# Antibody Fv design against a Pseudomonas DUF3077 domain-containing protein

Target, a DUF3077 domain-containing protein from an unclassified Pseudomonas: MNNDLPMKSTSSNIFNVRPGLSPEDALTNASELLASAVSMGYHGAFELVGAQRDKALGILQLVEMAQMLVDQTLEKQFPAA

Starting Fv (heavy chain H:, light chain L:, each numbered sequentially): VH: QVQLQQPGAELVKPGASVKLSCKASGYNFTLSEMNWVKQRPGQGLEWIGNILPLLDYINYNERFKSKATLTVDTSSSTAYMQLSSLTSDDSAVYYCARISLRSKPSVYWGQGTLVTVSA VL: EIVMTQAAPSVPVTPGESVSISCRSSKSLQLPNRPRFFYWFLQRPGQSPQLLIYRVSNRASGVPDRFSGSGSGTAFTLRISRVEAEDVGVYYCLQGLALPYTFGAGTKLELK

Co-folded model of the target and the binder:
Amino acid sequence: MNNDLPMKSTSSNIFNVRPGLSPEDALTNASELLASAVSMGYHGAFELVGAQRDKALGILQLVEMAQMLVDQTLEKQFPAA
Amino acid sequence: QVQLQQPGAELVKPGASVKLSCKASGYNFTLSEMNWVKQRPGQGLEWIGNILPLLDYINYNERFKSKATLTVDTSSSTAYMQLSSLTSDDSAVYYCARISLRSKPSVYWGQGTLVTVSA
Amino acid sequence: EIVMTQAAPSVPVTPGESVSISCRSSKSLQLPNRPRFFYWFLQRPGQSPQLLIYRVSNRASGVPDRFSGSGSGTAFTLRISRVEAEDVGVYYCLQGLALPYTFGAGTKLELK
């Protein structure tokens, strides 16, 4: 398999999901993206106060729940040997 | 499997700069933050900063903001840290570490590069 | 900056003993319904650090059952039951909740 990233940021404004990406690879990459979003989001949320911080933390909780569902699916469908 | 390859040692002179490399394999390099950590001989660990290659998103510890510059080359899956204006206080082991914060987090460390600053 | 304090710089132990290592944070690391971004690392002599415990209480892959973590808010504990010779090294806590990420100064586990 070409080791180009499954999703690349380029000088173009378009991101594409690579055709033929296996379900396991797609979910693994989604899990990593969600984890990075949570990390960046908490750093941003700590700069906020009051209701704005509460909203940001709530959004992050939803993102984390999605990550947990993805990871549970990965573990169930593609368990480590 | 995840591997982070660092050169073992760098001997440099005071006032010079050095660019430390960390070549990654076994995971999607652009989707995970790469962290850099300093450890002086016989002392504890200090977080220098990290970079998320996908977005070129960089965070620095304020203590290192004027000392360290983090970059990546995504085509070679290599992270770099340049240390400038070296002094004896910069003599240390410098680790790169890949942190994956999925629901089962993993952390992989390079072997570290020993930087020795001597006249 | 969140300061992580490991009050004991070293802890002497006899093999077979149980030991606890403490770490306190200068600000709460507690988030609603979930402990996060608190970790324990072990650095054995001459080696890179390795992850032992993530999210306060979860053992990393390959870490024996005799290691356990607990805590919440600002106080965290690593417990090692039935210490073995291979457990010698320096234990660091880390918070990754707020930038800059910060380690404790380390607690060295030494055999008596």

All structures and effects on binding described here are computed predictions, not measurements.

Step 1. Predicted affinity for the target following H:K104R and L:L31F increases relative to the starting Fv. In CDR-L1, leucine touches only target Y42, whereas phenylalanine also reaches A45, F46, R53 and L57. In CDR-H3, arginine keeps lysine's salt bridge to target E75. Fuller coverage of a largely hydrophobic patch plausibly explains the gain, though neither mutation is tested alone. Both enter the baseline.

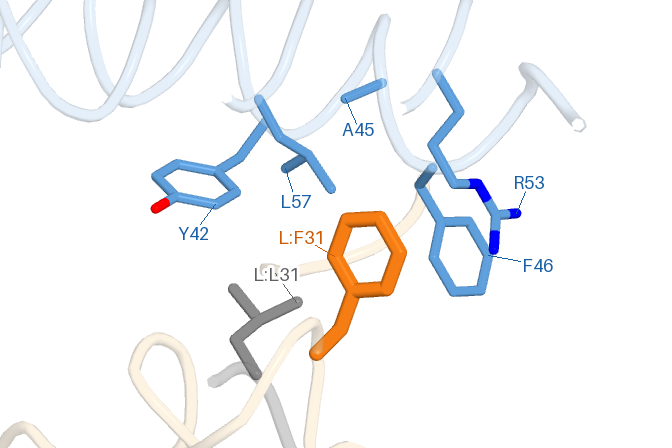
L:L31F beside target Y42, A45, F46, R53 and L57 (blue), with the old side chain (gray) overlaid on the pose of the new one (orange). Only one of the repeated predictions is pictured each time, with dashes for its possible hydrogen bonds; some don't hold up in repeat predictions, and the text doesn't count them.

Step 2. According to the structural model, H:S103K with L:F31Y decreases predicted binding. Lysine gains a salt bridge to target E75 but gives up serine's hydrogen bonds to D71, and H:L101 loses its backbone bond to target Q67. Tyrosine loses target A45 and R53, perhaps because its hydroxyl fits the patch poorly. The baseline stands.

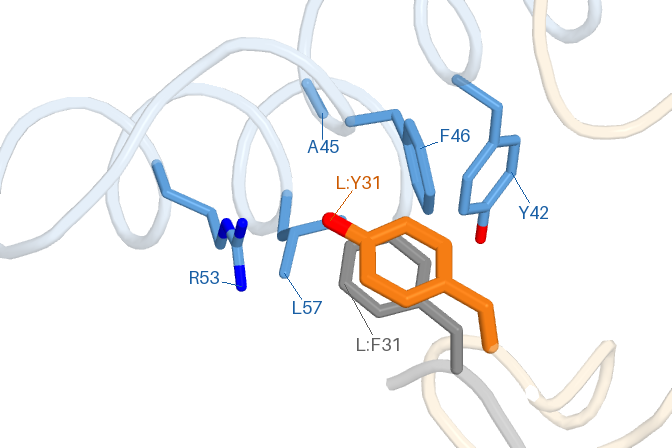
L:F31Y with target Y42, A45, F46, R53 and L57.

Step 3. Computed affinity following L:P32L and L:G96K turns out lower. Proline rests against target Y42 and L57, while leucine meets Q61 instead. In CDR-L3, lysine loses glycine's backbone hydrogen bond to target H43. L:F31 also slips off target A45 and F46, suggesting that the pair disturbs the light chain's fit. Neither mutation is kept.

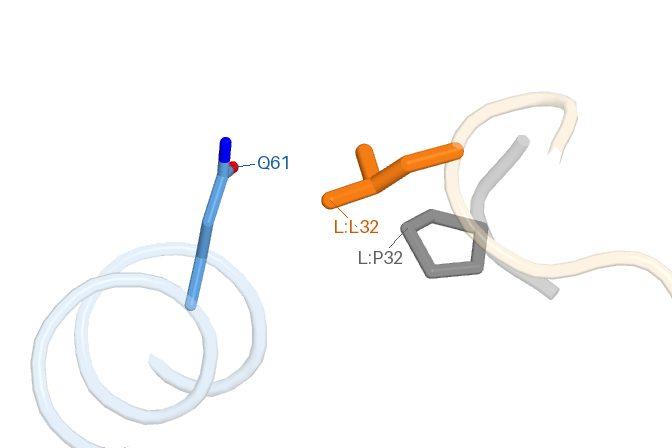
L:P32L near target Q61, with the old binder overlaid on the new pose.

Step 4. If the binder is given H:N28H and H:S103R, it is expected to bind about as well as before. In CDR-H1, histidine hydrogen-bonds to target N29, which asparagine only grazes. Arginine keeps the backbone bond to target D71 but loses serine's side-chain bond. The effects may cancel or both be small, and the baseline stays.

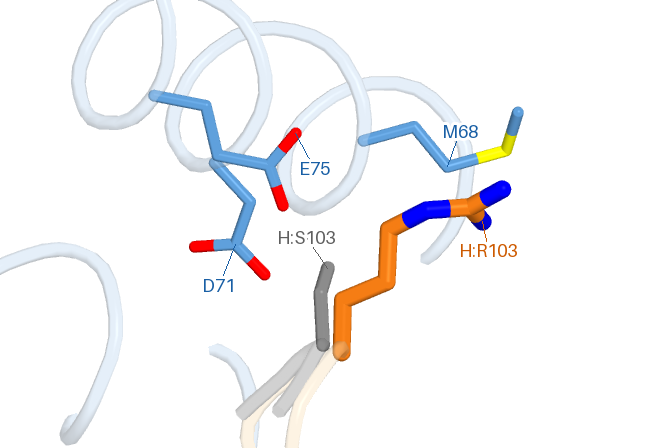
H:S103R with target M68, D71 and E75.

Step 5. Modelled affinity following H:R102G and L:P32G stays near the baseline's. The glycines give up arginine's hold on target S31 and E32 and proline's on Y42 and L57. CDR-H3 finds other partners, which may compensate: H:S103 bonds to target S31 instead of D71, and H:R104 pairs with target E24 instead of E75. The pair is not adopted.

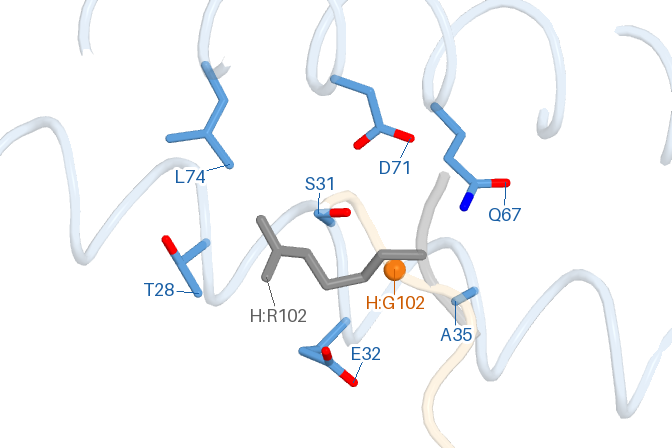
H:R102G among target S31, E32, A35, Q67 and D71.

Step 6. In the structural model, H:L101Y with H:R104T leaves predicted binding essentially unaffected. Tyrosine retains leucine's backbone bond to target Q67 and adds packing against A35 and S39, while the short, neutral threonine loses the salt bridge to E75. New packing may offset lost charge pairing. The baseline is unchanged.

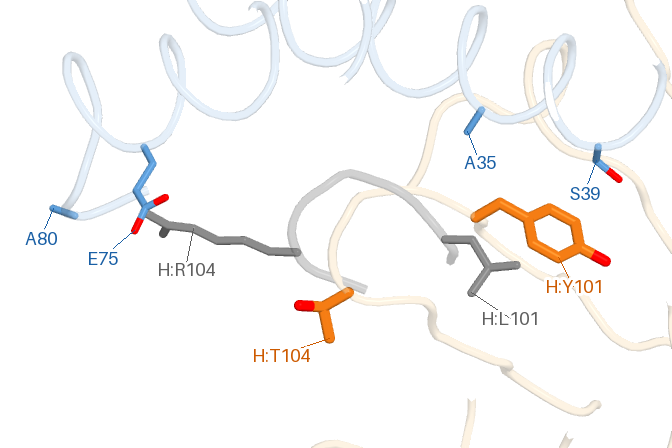
H:L101Y and H:R104T with target A35, S39, E75 and A80.

Step 7. Predicted affinity following H:R102G and H:S103H turns out higher. Glycine again sheds arginine's contacts. Histidine trades serine's bonds to target D71 for a backbone bond to S31 and a hydrogen bond to E75, and lies against D71, L74 and E75. H:R104 also reaches target A80. Since step 5 includes H:R102G without a gain, histidine is the likelier contributor, though it may need the neighboring glycine. Both are carried forward.

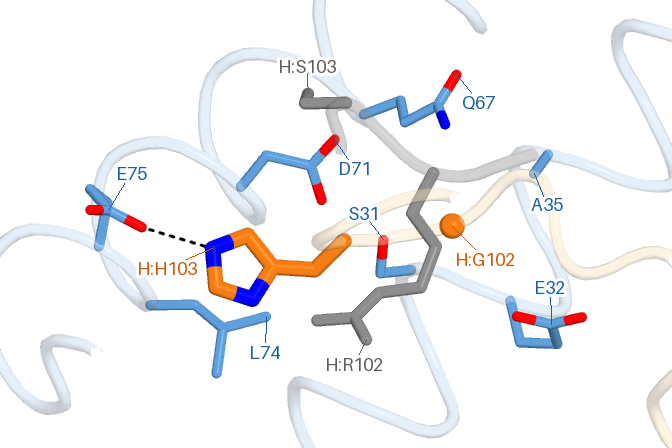
H:R102G and H:S103H with target S31, E32, D71, L74 and E75.

Step 8. Given H:Y57V and L:L99Y, the binder is predicted to bind far worse. In CDR-H2, the small valine scarcely reaches target M40, which the original ring covers. The new CDR-L3 tyrosine adds target M40 to leucine's contact with H43, but the pose shifts and L:F31 loses target A45 and R53. Lost packing or crowding near M40 could be responsible. Both mutations are discarded.

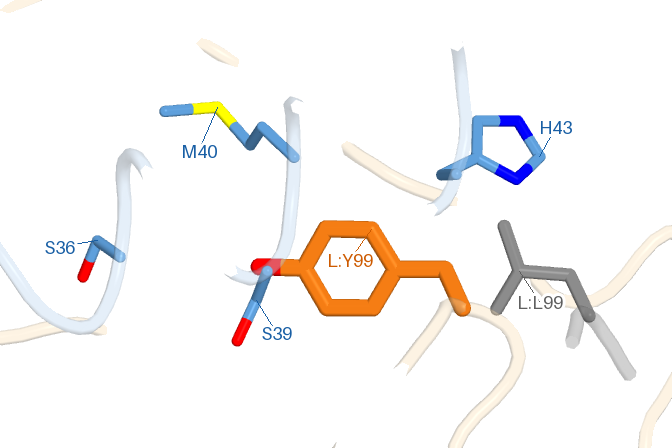
L:L99Y with target S36, S39, M40 and H43.

Step 9. Computed affinity following H:L101N and L:F37Y increases over the baseline. Asparagine keeps the backbone bond to target Q67, and tyrosine lies against target S39 and Y42 as phenylalanine does. H:L52 gains contact with target S36, while H:S32 and H:H103 lose hydrogen bonds to target E32 and E75, respectively. These contacts do not explain the gain. Both of the more polar residues join the baseline.

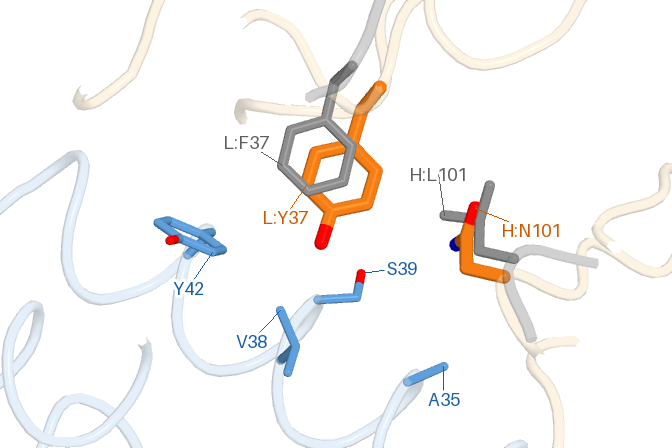
L:F37Y and H:L101N with target A35, V38, S39 and Y42.

Step 10. According to the model, L:F31H with L:L99Q decreases predicted binding. Histidine keeps target Y42 and F46 but loses A45, R53 and L57, and neighboring L:P32 loses its packing too. Glutamine preserves leucine's contact with target H43 and adds a hydrogen bond. New polar bonds, here and elsewhere, apparently cannot replace the hydrophobic coverage. The baseline is retained.

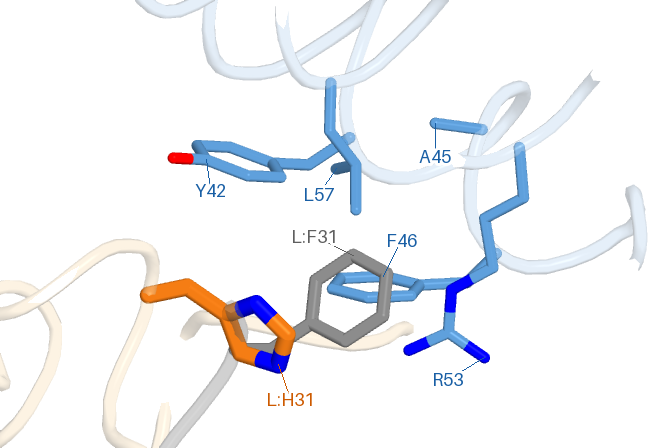
L:F31H with target Y42, A45, F46, R53 and L57.

Step 11. Modelled affinity following H:L54Y and H:R98P turns out far lower. Leucine only brushes target L33, whereas tyrosine settles against F15. Proline removes the salt bridge to target E32 and may distort the base of CDR-H3. The binder shifts, and H:L31 loses its backbone bond to target S36. Neither mutation goes forward.

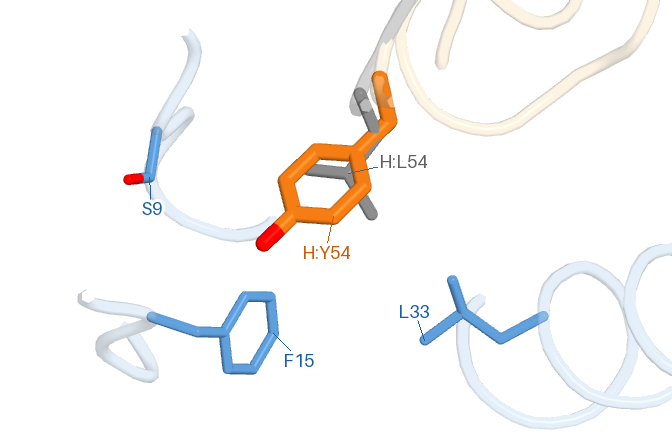
H:L54Y with target S9, F15 and L33.

Step 12. If the binder receives H:S32H and H:L55I, it is expected to bind worse. Isoleucine contacts target M40 as leucine does. Histidine presses against target E32, which serine hardly touches, and the H:R98 salt bridge to that glutamate disappears. The bulkier CDR-H1 residue may be crowding out the charge pair. The baseline stands.

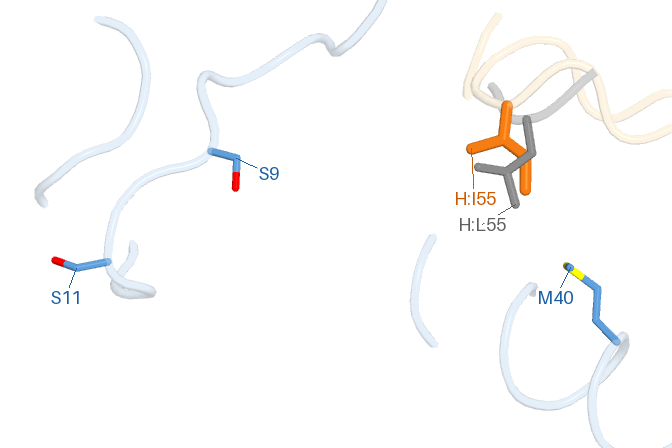
H:L55I with target S9, S11 and M40.

Step 13. Predicted affinity following H:R98M and L:G96W falls below the baseline's. Uncharged methionine cannot keep the salt bridge to target E32. Tryptophan retains the backbone bond to target H43 and adds contact with S39, but L:Y101 loses its hydrogen bond to target H43. The missing salt bridge, shared with steps 11 and 12, is a plausible cause. Both mutations are dropped.

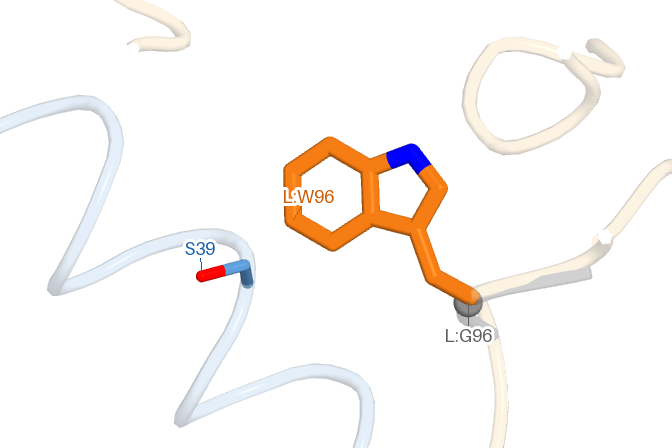
L:G96W beside target S39.

Step 14. In the structural model, L:F31W with L:L97W is predicted to decrease binding. L:W31 covers most of phenylalanine's patch but loses target Y42, while L:W97 meets target Y42 in place of leucine's partner, F46. L:Y101 again loses its bond to target H43. Two large indoles may be too much for this surface, and neither is kept.

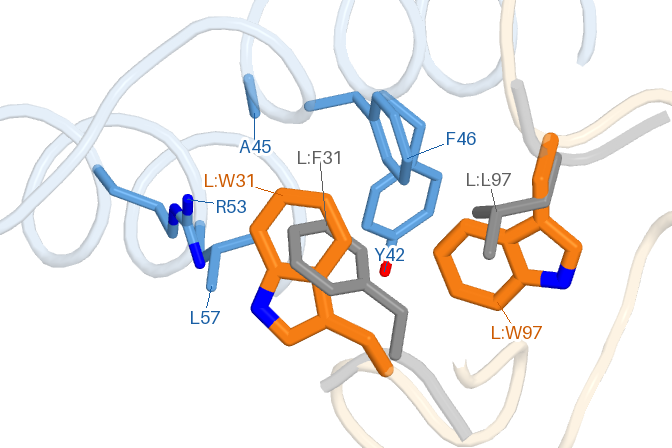
L:F31W and L:L97W with target Y42, A45, F46, R53 and L57.

Step 15. Computed affinity following H:R104F and L:P32I turns out lower. Phenylalanine loses arginine's salt bridge to target E75 and its contact with A80. Isoleucine keeps target Y42 but swaps L57 for Q61, and L:F31 loses part of its patch, echoing step 3. Because step 6 tolerates losing the salt bridge, disturbance of CDR-L1 seems the likelier cause. The baseline stays.

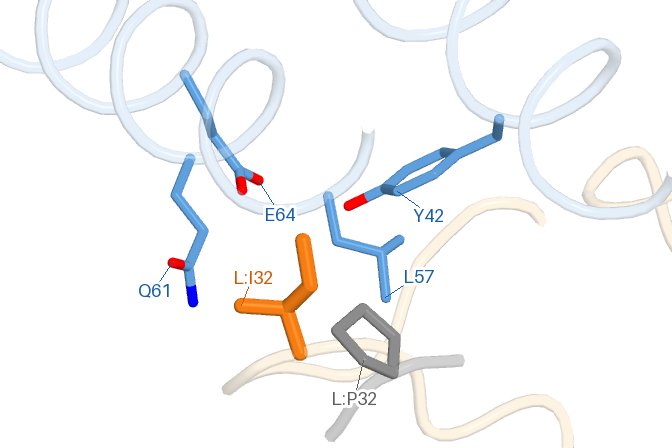
L:P32I with target Y42, L57, Q61 and E64.

Step 16. With H:L55Q and L:L99Y, the binder is predicted to bind worse. Glutamine still touches target M40, though a polar amide may suit methionine less than leucine does. Tyrosine keeps contact with target H43 and adds a hydrogen bond, while H:L52 moves from target S36 to M40. The contacts give no clear cause, but the milder loss hints that H:Y57V contributes to the large one in step 8. Neither mutation is adopted.

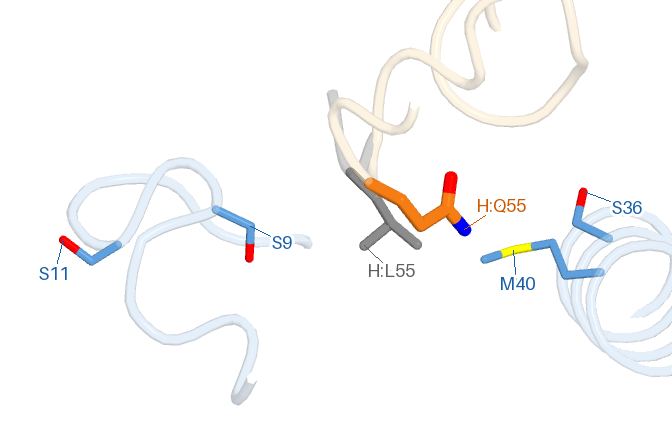
H:L55Q with target S9, S11, S36 and M40.

The best design overall comes from step 9 and carries H:L101N, H:R102G, H:S103H, H:K104R, L:L31F and L:F37Y. It is predicted to bind far better than the starting Fv, with a confidently modelled interface.

Final Fv: VH: QVQLQQPGAELVKPGASVKLSCKASGYNFTLSEMNWVKQRPGQGLEWIGNILPLLDYINYNERFKSKATLTVDTSSSTAYMQLSSLTSDDSAVYYCARISNGHRPSVYWGQGTLVTVSA VL: EIVMTQAAPSVPVTPGESVSISCRSSKSLQFPNRPRYFYWFLQRPGQSPQLLIYRVSNRASGVPDRFSGSGSGTAFTLRISRVEAEDVGVYYCLQGLALPYTFGAGTKLELK

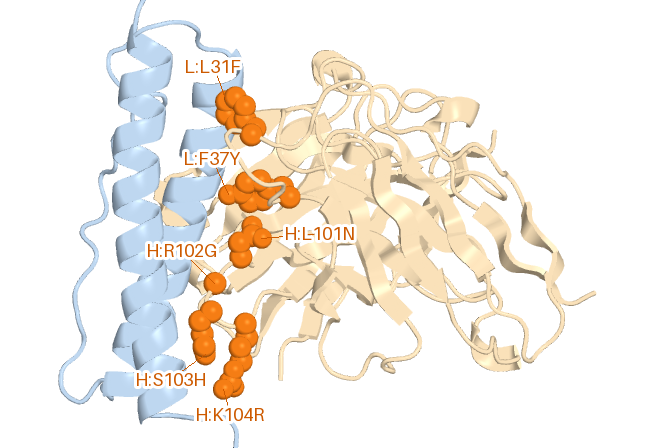
The whole final complex, with the target pale blue, the binder pale orange and side chains that differ from the start as orange spheres.

Since every mutation comes paired with another, preferences at single positions are inferences. On the light chain, the predictions favor hydrophobic coverage of target Y42, A45, F46 and L57. Phenylalanine at L:31 provides it most fully, supported by L:P32, L:Y37 and L:L97. Nearby, L:R36 pairs with target E64, and L:G96 and L:Y101 hydrogen-bond to target H43.

On the heavy chain, they favor arginine at H:98 opposite target E32, and the nonpolar surfaces of H:L55 and H:Y57 against target M40. In CDR-H3, they favor asparagine at H:101, whose backbone bonds to target Q67, then glycine at H:102 and a histidine at H:103 lying against target D71 and L74. The H:R104 salt bridge to target E75 appears more dispensable.

The predictions argue against removing or crowding H:R98, shrinking H:Y57, placing branched side chains at L:32, and adding bulk at L:96, L:97 or L:99. Extra hydrogen bonds do not appear to make up for losing the hydrophobic patch or the salt bridge to target E32.